A binder for this site has to cover exposed hydrophobic side chains while satisfying the charged groups among them. The target is an HNH endonuclease signature motif containing protein from an unclassified Halobacillus. Its helical residues Met81 and Met89 and loop residues Pro83, Leu84 and Leu94 offer greasy surface, with Arg79, Glu86 and Asp92 close by. Every structure and binding outcome here is computed, and none is measured.

Target sequence: MGYPVCNGRDLFEKGRYLSMPGKSFKACAYLHCPVLTKDTYCDKHSKEVHKEYKKNRNDKREQKFYSSKAWINLRNVKRQMNPLCEICMTKDKLTPVDIVHHIVEVKEDWSLRLTLSNLQSVCVSCHQSIHRTKQ

Starting nanobody: EVQLVESGGGLVQPGGSLRLSCAASGRTFSISYMGWFRQAPGQEREFVALIRTATGRADYSDSAKGRFTISRDNAKNTVYLQMNSLKPEDTGVYFCAAYAVGAPTASYWGQGTQVTVSS

The two are predicted to dock like this:
């Protein structure tokens, strides 16, 4: 019928009513969660909401980075320095660059996003092969 | 640690010839490839020709095949690009390049020499 609600006396069990009359218990704000908490979310859903928030923030930062002038300029410098796929060169094959790849991905270490030595010129085939081995 | 110096560029009429030279100095023992790229204003560097220092095997771009020949003088650490039947489309700055293959591959570039094909 109704959602579980936090009542001070209803939540007071075995003399353990809190000596600090702050927030009362209320249902977790996560949809369909019946757990009572003094916070916005119960412990489980607080962790899940933080995880979702962090992932979304990292995705937006990465999107903004790849459209940035600093990245586009550095990528173009790298393409001029290594206009052929560096991986194909190790295999005695000359293939034009398609993608400038971060050796350490930006989501793994943000501080290396504009570090020239962390960039590698690769063709599409080699780029796909790199991503398959990381999965 | 590798320095590259190009020479031999200039102004030539269509159908003419030029020979470019690139002398390498420094730590040249690690160099696996040497050759040439070119760049017209507002465009990316375009592959022209590369030669493998160990075997002497060369590769050419489609536009260079049949007209250009890359060669290497091992004793002088020098590569040459003989350019015949030149066309206005060949106009650009020609850069000598050398690669030490690794992770990442080290690349070395010369200053560039201008080639202009115009009547």
């Amino acid at each position: 019928m109704g959602y579980p609600v936090c009542n001070g006396r209803d939540l007071f069990e075995k003399g353990r009513y809190l000596s600090m009359p702050g927030k009362s218990f209320k249902a977790c704000a996560y949809l369909h969660c019946p757990v009572l908490t003094k916070d916005t979310y119960c412990d489980k859903h607080s962790k899940e909401v933080h995880k979702e928030y962090k992932k979304n923030r990292n995705d937006k930062r990465e999107q903004k980075f790849y459209s940035s002038k600093a990245w586009i300029n550095l990528r173009n410098v790298k393409r001029q320095m290594n206009p052929l796929c560096e991986i194909c060169m190790t295999k005695d094959k000359l293939t034009p660059v398609d993608i400038v790849h971060h050796i350490v991905e930006v989501k793994e270490d943000w501080s290396l996003r504009l570090t020239l030595s962390n960039l590698q010129s690769v063709c599409v085939s080699c780029h796909q092969s790199i991503h398959r081995t990381k999965q | 640690e590798v320095q590259l110096v190009e020479s031999g560029g200039g102004l030539v009429q269509p159908g003419g010839s030029l020979r470019l030279s690139c002398a390498a100095s420094g730590r040249t023992f690690s160099i696996s490839y040497m050759g040439w790229f070119r760049q017209a204003p507002g465009q990316e560097r375009e592959f022209v020709a590369l030669i493998r220092t160990a075997t002497g095997r060369a590769d050419y771009s489609d536009s260079a095949k049949g007209r250009f020949t890359i060669s290497r003088d091992n004793a002088k650490n020098t590569v040459y690009l003989q350019m015949n039947s030149l066309k206005p489309e060949d106009t650009g700055v020609y850069f000598c390049a050398a690669y030490a293959v690794g992770a990442p591959t080290a690349s070395y570039w010369g200053q560039g020499t201008q080639v202009t094909v115009s009547s």

Numbering runs sequentially along each chain, without an antibody scheme. Residues named from 75 to 96 belong to the target, and all others to the binder.

## Mutant 1: CDR1 and CDR3

The predicted effect of changing tyrosine 33 to histidine and alanine 106 to threonine is an increase in binding. Tyr33 lies against the target's Met89 and Leu94 and hydrogen bonds to Asp92 and the Met89 backbone. The smaller His33 keeps only the Asp92 bond. Position 106 makes no lasting contact either way, but nearby Pro104 replaces Val101 against Met89 and Thr90. These contacts do not clearly explain the gain. Both substitutions are carried forward.

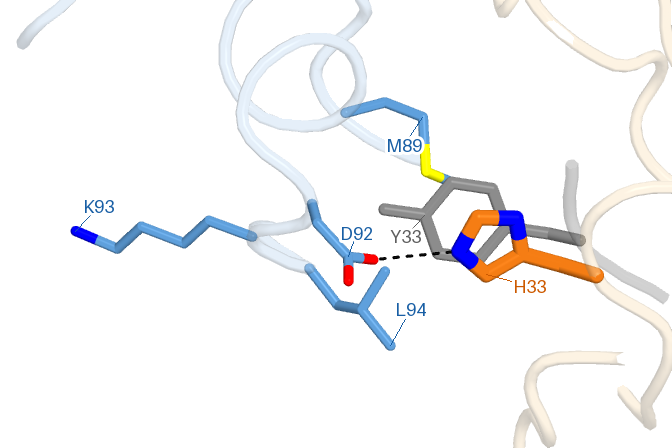
Tyrosine 33 to histidine near Met89, Asp92 and Leu94, with the old side chain gray, the new one orange and target residues blue. Only one of the repeated predictions is pictured each time, with dashes for its possible hydrogen bonds; a bond that most other predictions lack is treated as absent in the text.

## Mutant 2: positions 30, 104 and 105

Changing serine 30 to isoleucine, proline 104 to threonine and threonine 105 to valine is predicted to make the binder more potent than the best design so far. Position 30 stays off the target, and Thr104 gives up the proline's contacts. Thr105 touches Glu86 and makes a backbone hydrogen bond with Asn82, whereas Val105 rests on Glu86 and Met89. Val101 also returns to Met89. Nonpolar cover for this methionine may help, though no substitution is isolated. All three are kept.

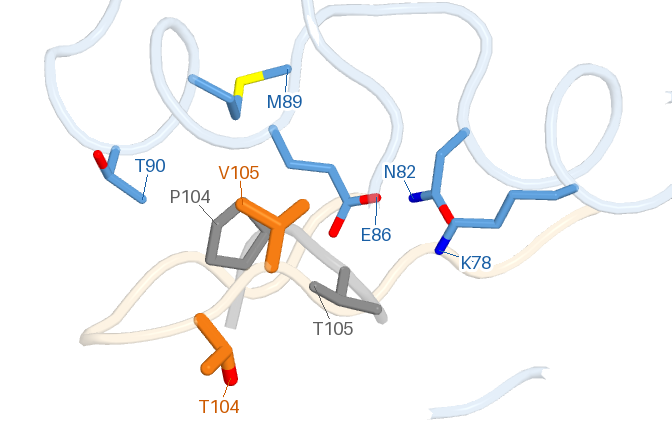
Threonine 105 to valine and proline 104 to threonine, with the target's Asn82, Glu86, Met89 and Thr90.

## Mutant 3: positions 52 and 99

As a result of changing arginine 52 to lysine and tyrosine 99 to tryptophan, predicted affinity decreases. In CDR2, Lys52 retains the arginine's packing and salt bridge with Asp92. In CDR3, Trp99 keeps the tyrosine's Met89 contact and adds Leu84. No contact is lost, so the cause is unclear, although lysine offers a carboxylate fewer hydrogen bond donors. Neither is kept.

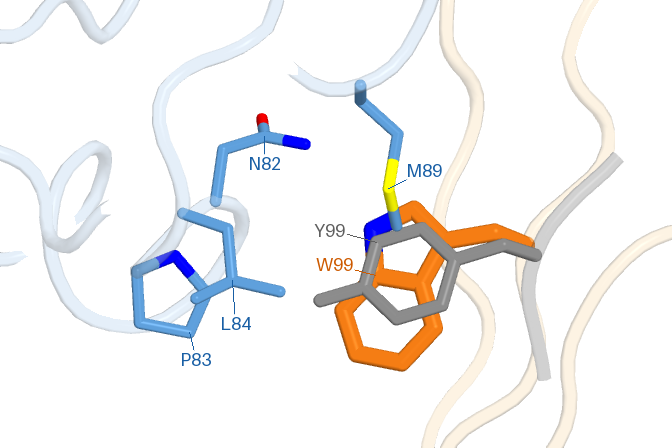
Tyrosine 99 to tryptophan beside the target's Pro83, Leu84 and Met89.

## Mutant 4: within CDR1

If you change phenylalanine 29 to serine and isoleucine 31 to leucine, predicted binding stays roughly put. Neither position holds a contact with the target before or after, which probably explains the indifference. The best design so far is unchanged.

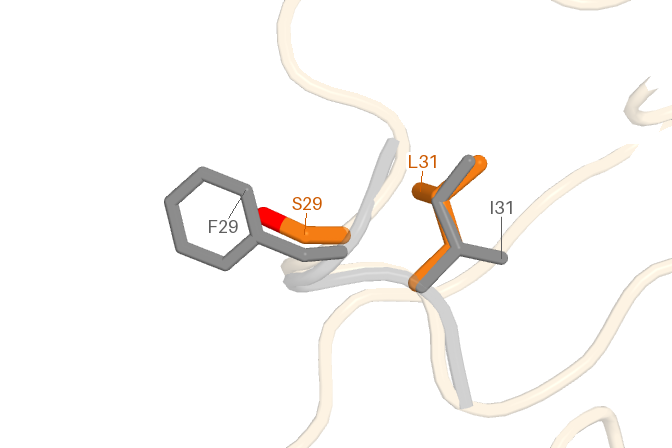
Phenylalanine 29 to serine and isoleucine 31 to leucine, with no target residue near enough to draw.

## Mutant 5: CDR2 and CDR3

With arginine 52 changed to glycine and tyrosine 99 to arginine, the binder is expected to grip far worse. No reliable bound arrangement emerges. Glycine cannot form the salt bridge with Asp92, and arginine brings charge where an aromatic ring meets Met89. Either could be costly, and both are discarded.

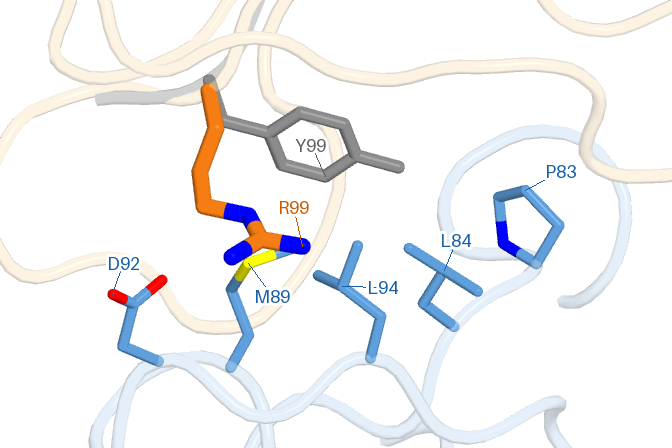
Tyrosine 99 to arginine, laid onto the earlier design's pose, near the target's Leu84, Met89 and Leu94.

## Mutant 6: positions 101 and 107

For valine 101 to isoleucine with serine 107 to arginine, the computed result is a large loss in binding. The nanobody docks differently. Position 101 moves from Met89 to Pro83, and position 107 exchanges its hydrogen bond to the Met81 backbone for a salt bridge with Asp92. A new ion pair may be poor compensation for leaving the original arrangement. The mutant is dropped.

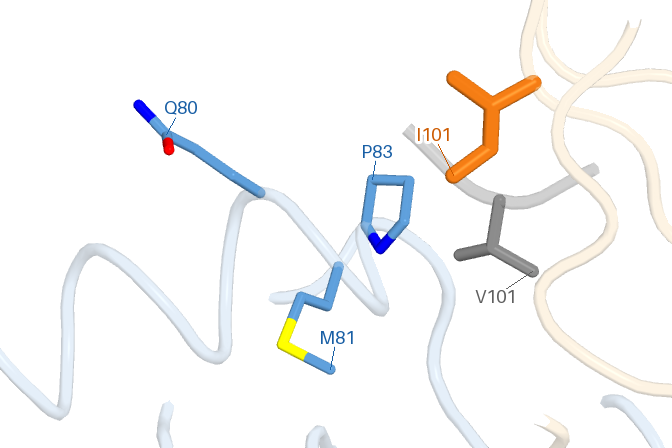
Valine 101 to isoleucine, with the old binder laid onto the new pose, near the target's Gln80, Met81 and Pro83.

## Mutant 7: two CDR3 valines

The predicted change in binding for valine 101 to leucine and valine 105 to phenylalanine is a decrease. Leu101 still meets Met89, Phe105 still meets Glu86 and Met89, and Ser107 gains a hydrogen bond to Asn82. The larger side chains find no new partners, but the contacts do not explain the loss. Both valines stay.

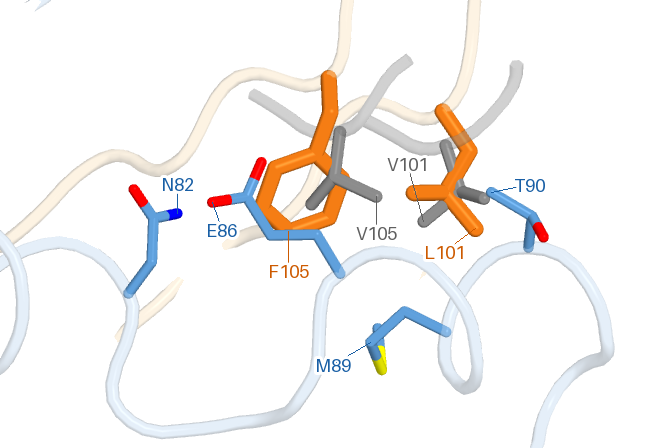
Valine 105 to phenylalanine and valine 101 to leucine, with the target's Glu86, Met89 and Thr90.

## Mutant 8: positions 50, 52 and 107

Changing leucine 50 to isoleucine, arginine 52 to tyrosine and serine 107 to threonine is expected to render the binder far less potent. Ile50 preserves the contact with Leu94. Tyr52 lies against Asp92 and hydrogen bonds to its backbone, but a neutral ring cannot make the salt bridge. Thr107 bonds to Asn82 in place of the Met81 backbone. Either polar change could contribute, and nothing is kept.

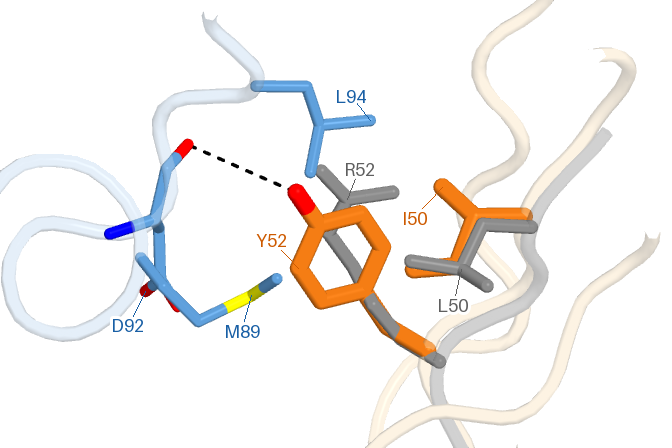
Arginine 52 to tyrosine and leucine 50 to isoleucine, with the target's Met89, Asp92 and Leu94.

## Mutant 9: positions 52, 102 and 107

After changing arginine 52 to serine, glycine 102 to phenylalanine and serine 107 to arginine, modelled affinity falls sharply. The binder shifts to another pose. Ser52 has no lasting contact, and Phe102 loses the glycine's faint touch on Thr90. Arg107 leaves Met81 to pair with Asp92, bond to its backbone and lie against Leu94. As in mutant 6, the aspartate may be drawing this arginine into a less favorable arrangement. All three are dropped.

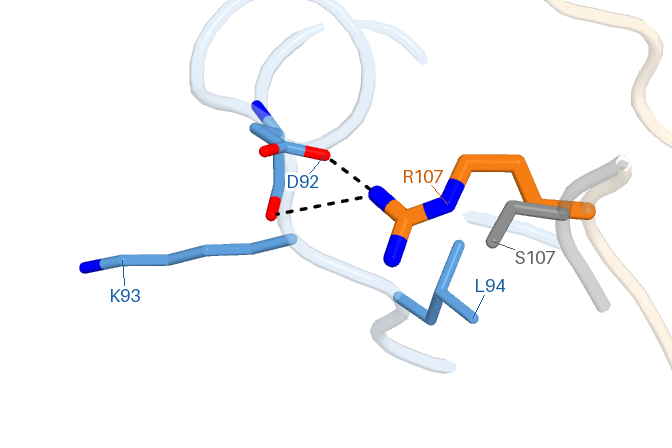
Serine 107 to arginine, with the old binder laid onto the new pose, near the target's Asp92, Lys93 and Leu94.

## Mutant 10: positions 99 and 107

If you change tyrosine 99 to phenylalanine and serine 107 to histidine, predicted binding goes down steeply. Phe99 lacks the hydroxyl but keeps Met89 and adds Leu84. His107 trades the Met81 backbone bond for packing and hydrogen bonding with Asn82. The lost bond may matter, but its effect cannot be separated from the change at 99. Neither is retained.

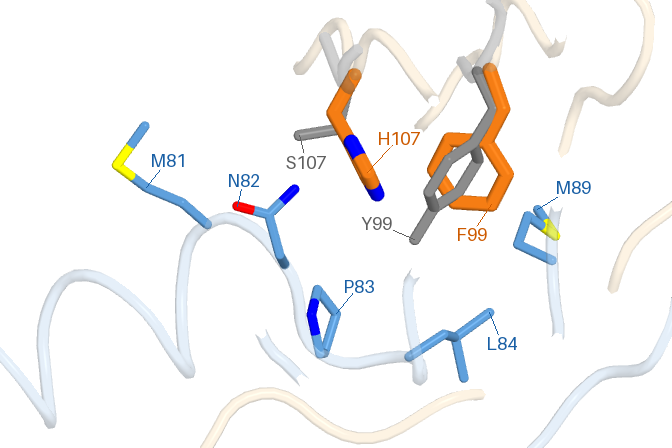
Serine 107 to histidine and tyrosine 99 to phenylalanine, with the target's Met81, Asn82, Leu84 and Met89.

## Mutant 11: positions 31, 33 and 105

With isoleucine 31 changed to leucine, histidine 33 to tyrosine and valine 105 to threonine, the modelled grip is worse. Position 31 remains out of contact. His33 touches Met89 in the best design so far and bonds to Asp92; Tyr33 does both and adds Leu94. Thr105 gains a hydrogen bond to the Glu86 backbone but loses Met89. Since Leu31 is tolerated in mutant 4, the two reversions are the likelier cause. None is carried forward.

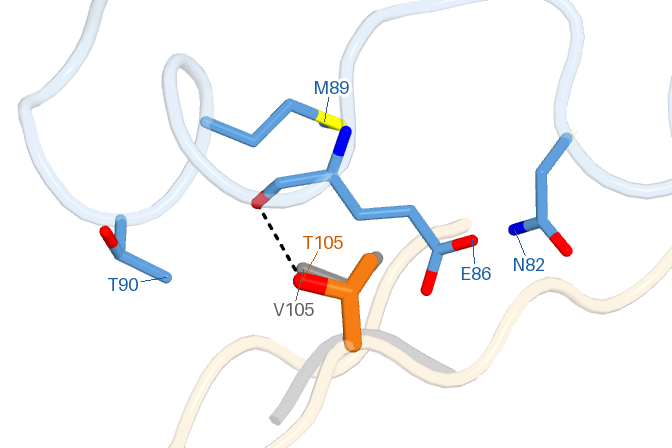
Valine 105 to threonine near the target's Asn82, Glu86 and Met89.

## Mutant 12: within CDR2

For leucine 50 to aspartate with arginine 52 to lysine, the prediction is a large loss in binding. Asp50 still touches Leu94, and Lys52 still pairs with Asp92. The partners are the same, but a carboxylate now sits against a hydrophobic side chain and near the target's own negative charge, which is plausibly costly. The mutant is discarded.

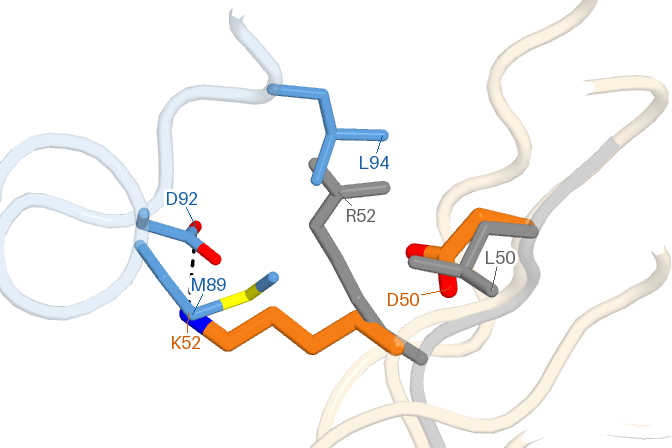
Arginine 52 to lysine and leucine 50 to aspartate, with the target's Met89, Asp92 and Leu94.

## Mutant 13: positions 52, 99 and 102

The computed effect of arginine 52 to phenylalanine, tyrosine 99 to tryptophan and glycine 102 to leucine is a large decrease in binding. No dependable pose is found. Trp99 still docks in mutant 3, so suspicion falls on removing the charge that faces Asp92, or on adding bulk near Thr90. None is kept.

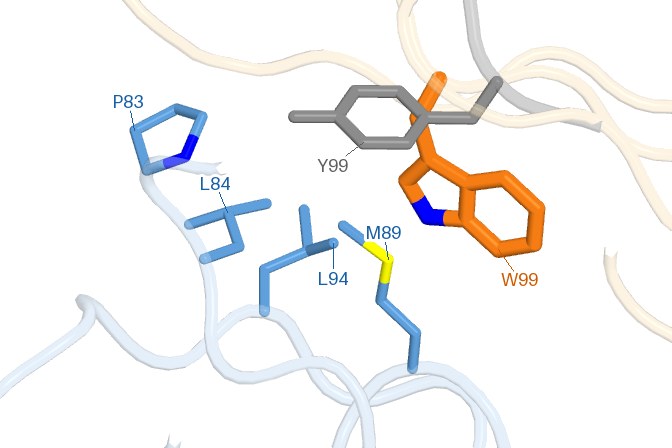
Tyrosine 99 to tryptophan, with the target's Pro83, Leu84, Met89 and Leu94.

## Mutant 14: positions 33, 59 and 99

Changing histidine 33, aspartate 59 and tyrosine 99 each to valine is predicted to leave the binder less potent. Val33 touches Leu94 in place of Met89 and Asp92, Val59 now only grazes Leu94, and Val99 leaves Met89 and just brushes Leu84. Val101 also loses Met89, while framework residues Phe37 and Phe47 lose Leu84 and Leu94. New contacts, including Glu44 with Arg75 and Phe47 with Pro96, apparently do not compensate for uncovering the methionine and losing these partners. All three are dropped.

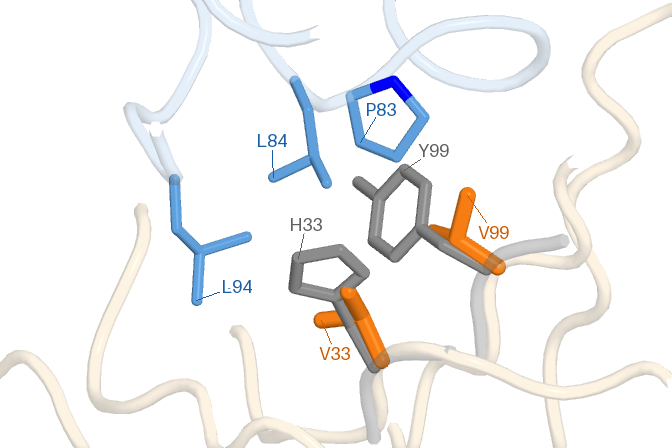
Histidine 33 and tyrosine 99 to valine, with the old binder laid onto the new pose, near the target's Pro83, Leu84 and Leu94.

## Mutant 15: positions 105 and 107

As a result of valine 105 to glutamate and serine 107 to aspartate, predicted affinity drops greatly. The complex has no trustworthy pose. Glu105 would face the like-charged Glu86, and Asp107 cannot donate a side-chain hydrogen bond to the Met81 backbone as serine can. Both are plausible penalties, and neither substitution is kept.

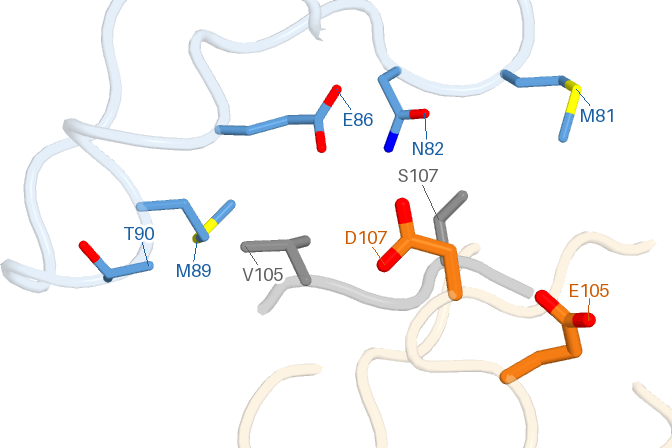
Valine 105 to glutamate and serine 107 to aspartate, laid onto the earlier design's pose, near the target's Met81, Glu86 and Met89.

## Mutant 16: positions 101, 105 and 107

If you change valine 101 to leucine, valine 105 to glycine and serine 107 to tryptophan, predicted binding stays about the same. Positions 101 and 105 lose their target contacts, while Trp107 gives up the Met81 bond and lies across Leu84 and Met89. Its broad ring may replace the valines' packing, perhaps using room left by glycine. The best design so far stands.

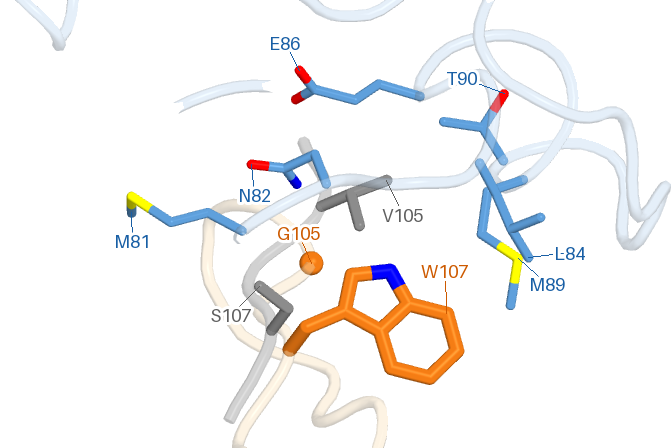
Serine 107 to tryptophan and valine 105 to glycine, with the target's Met81, Leu84, Glu86 and Met89.

## What the target asks of a binder

The best design overall is mutant 2, with Ile30, His33, Thr104, Val105 and Thr106. Its interface is confidently modelled, and it is predicted to bind better than the starting nanobody.

Final sequence: EVQLVESGGGLVQPGGSLRLSCAASGRTFIISHMGWFRQAPGQEREFVALIRTATGRADYSDSAKGRFTISRDNAKNTVYLQMNSLKPEDTGVYFCAAYAVGATVTSYWGQGTQVTVSS

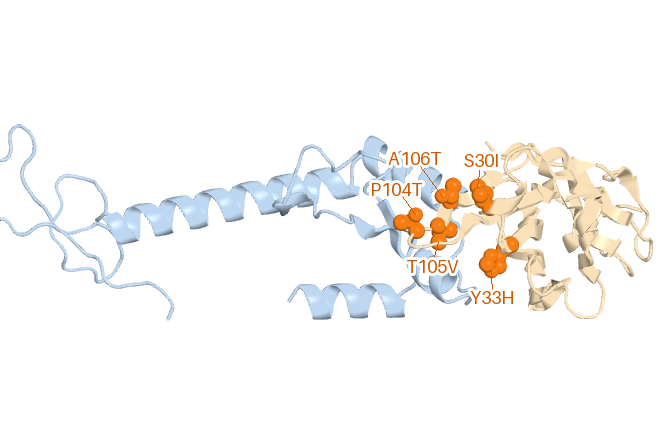
The final complex, with the target pale blue, the binder pale orange and side chains that differ from the start as orange spheres.

The predictions favor covering the target's Met89 with His33, Tyr99 and compact nonpolar side chains at 101 and 105. At Asp92 they favor the charge of Arg52 and a hydrogen bond from His33. Phe47, Leu50 and Asp59 lie against Leu94. The framework contributes throughout: Phe37 covers Pro83 and Leu84, Trp109 covers Met81 and Pro83, Glu44 pairs with Arg79, and Arg45 bonds to Gln80. Ser107 and Trp109 hydrogen bond to the Met81 backbone, although tryptophan at 107 is tolerated alongside Leu101 and Gly105.

The predictions disfavor replacing Arg52 or Tyr99, placing acids at 50, 105 or 107, and putting arginine at 107. Because every mutant combines substitutions, these preferences for single positions remain inferences.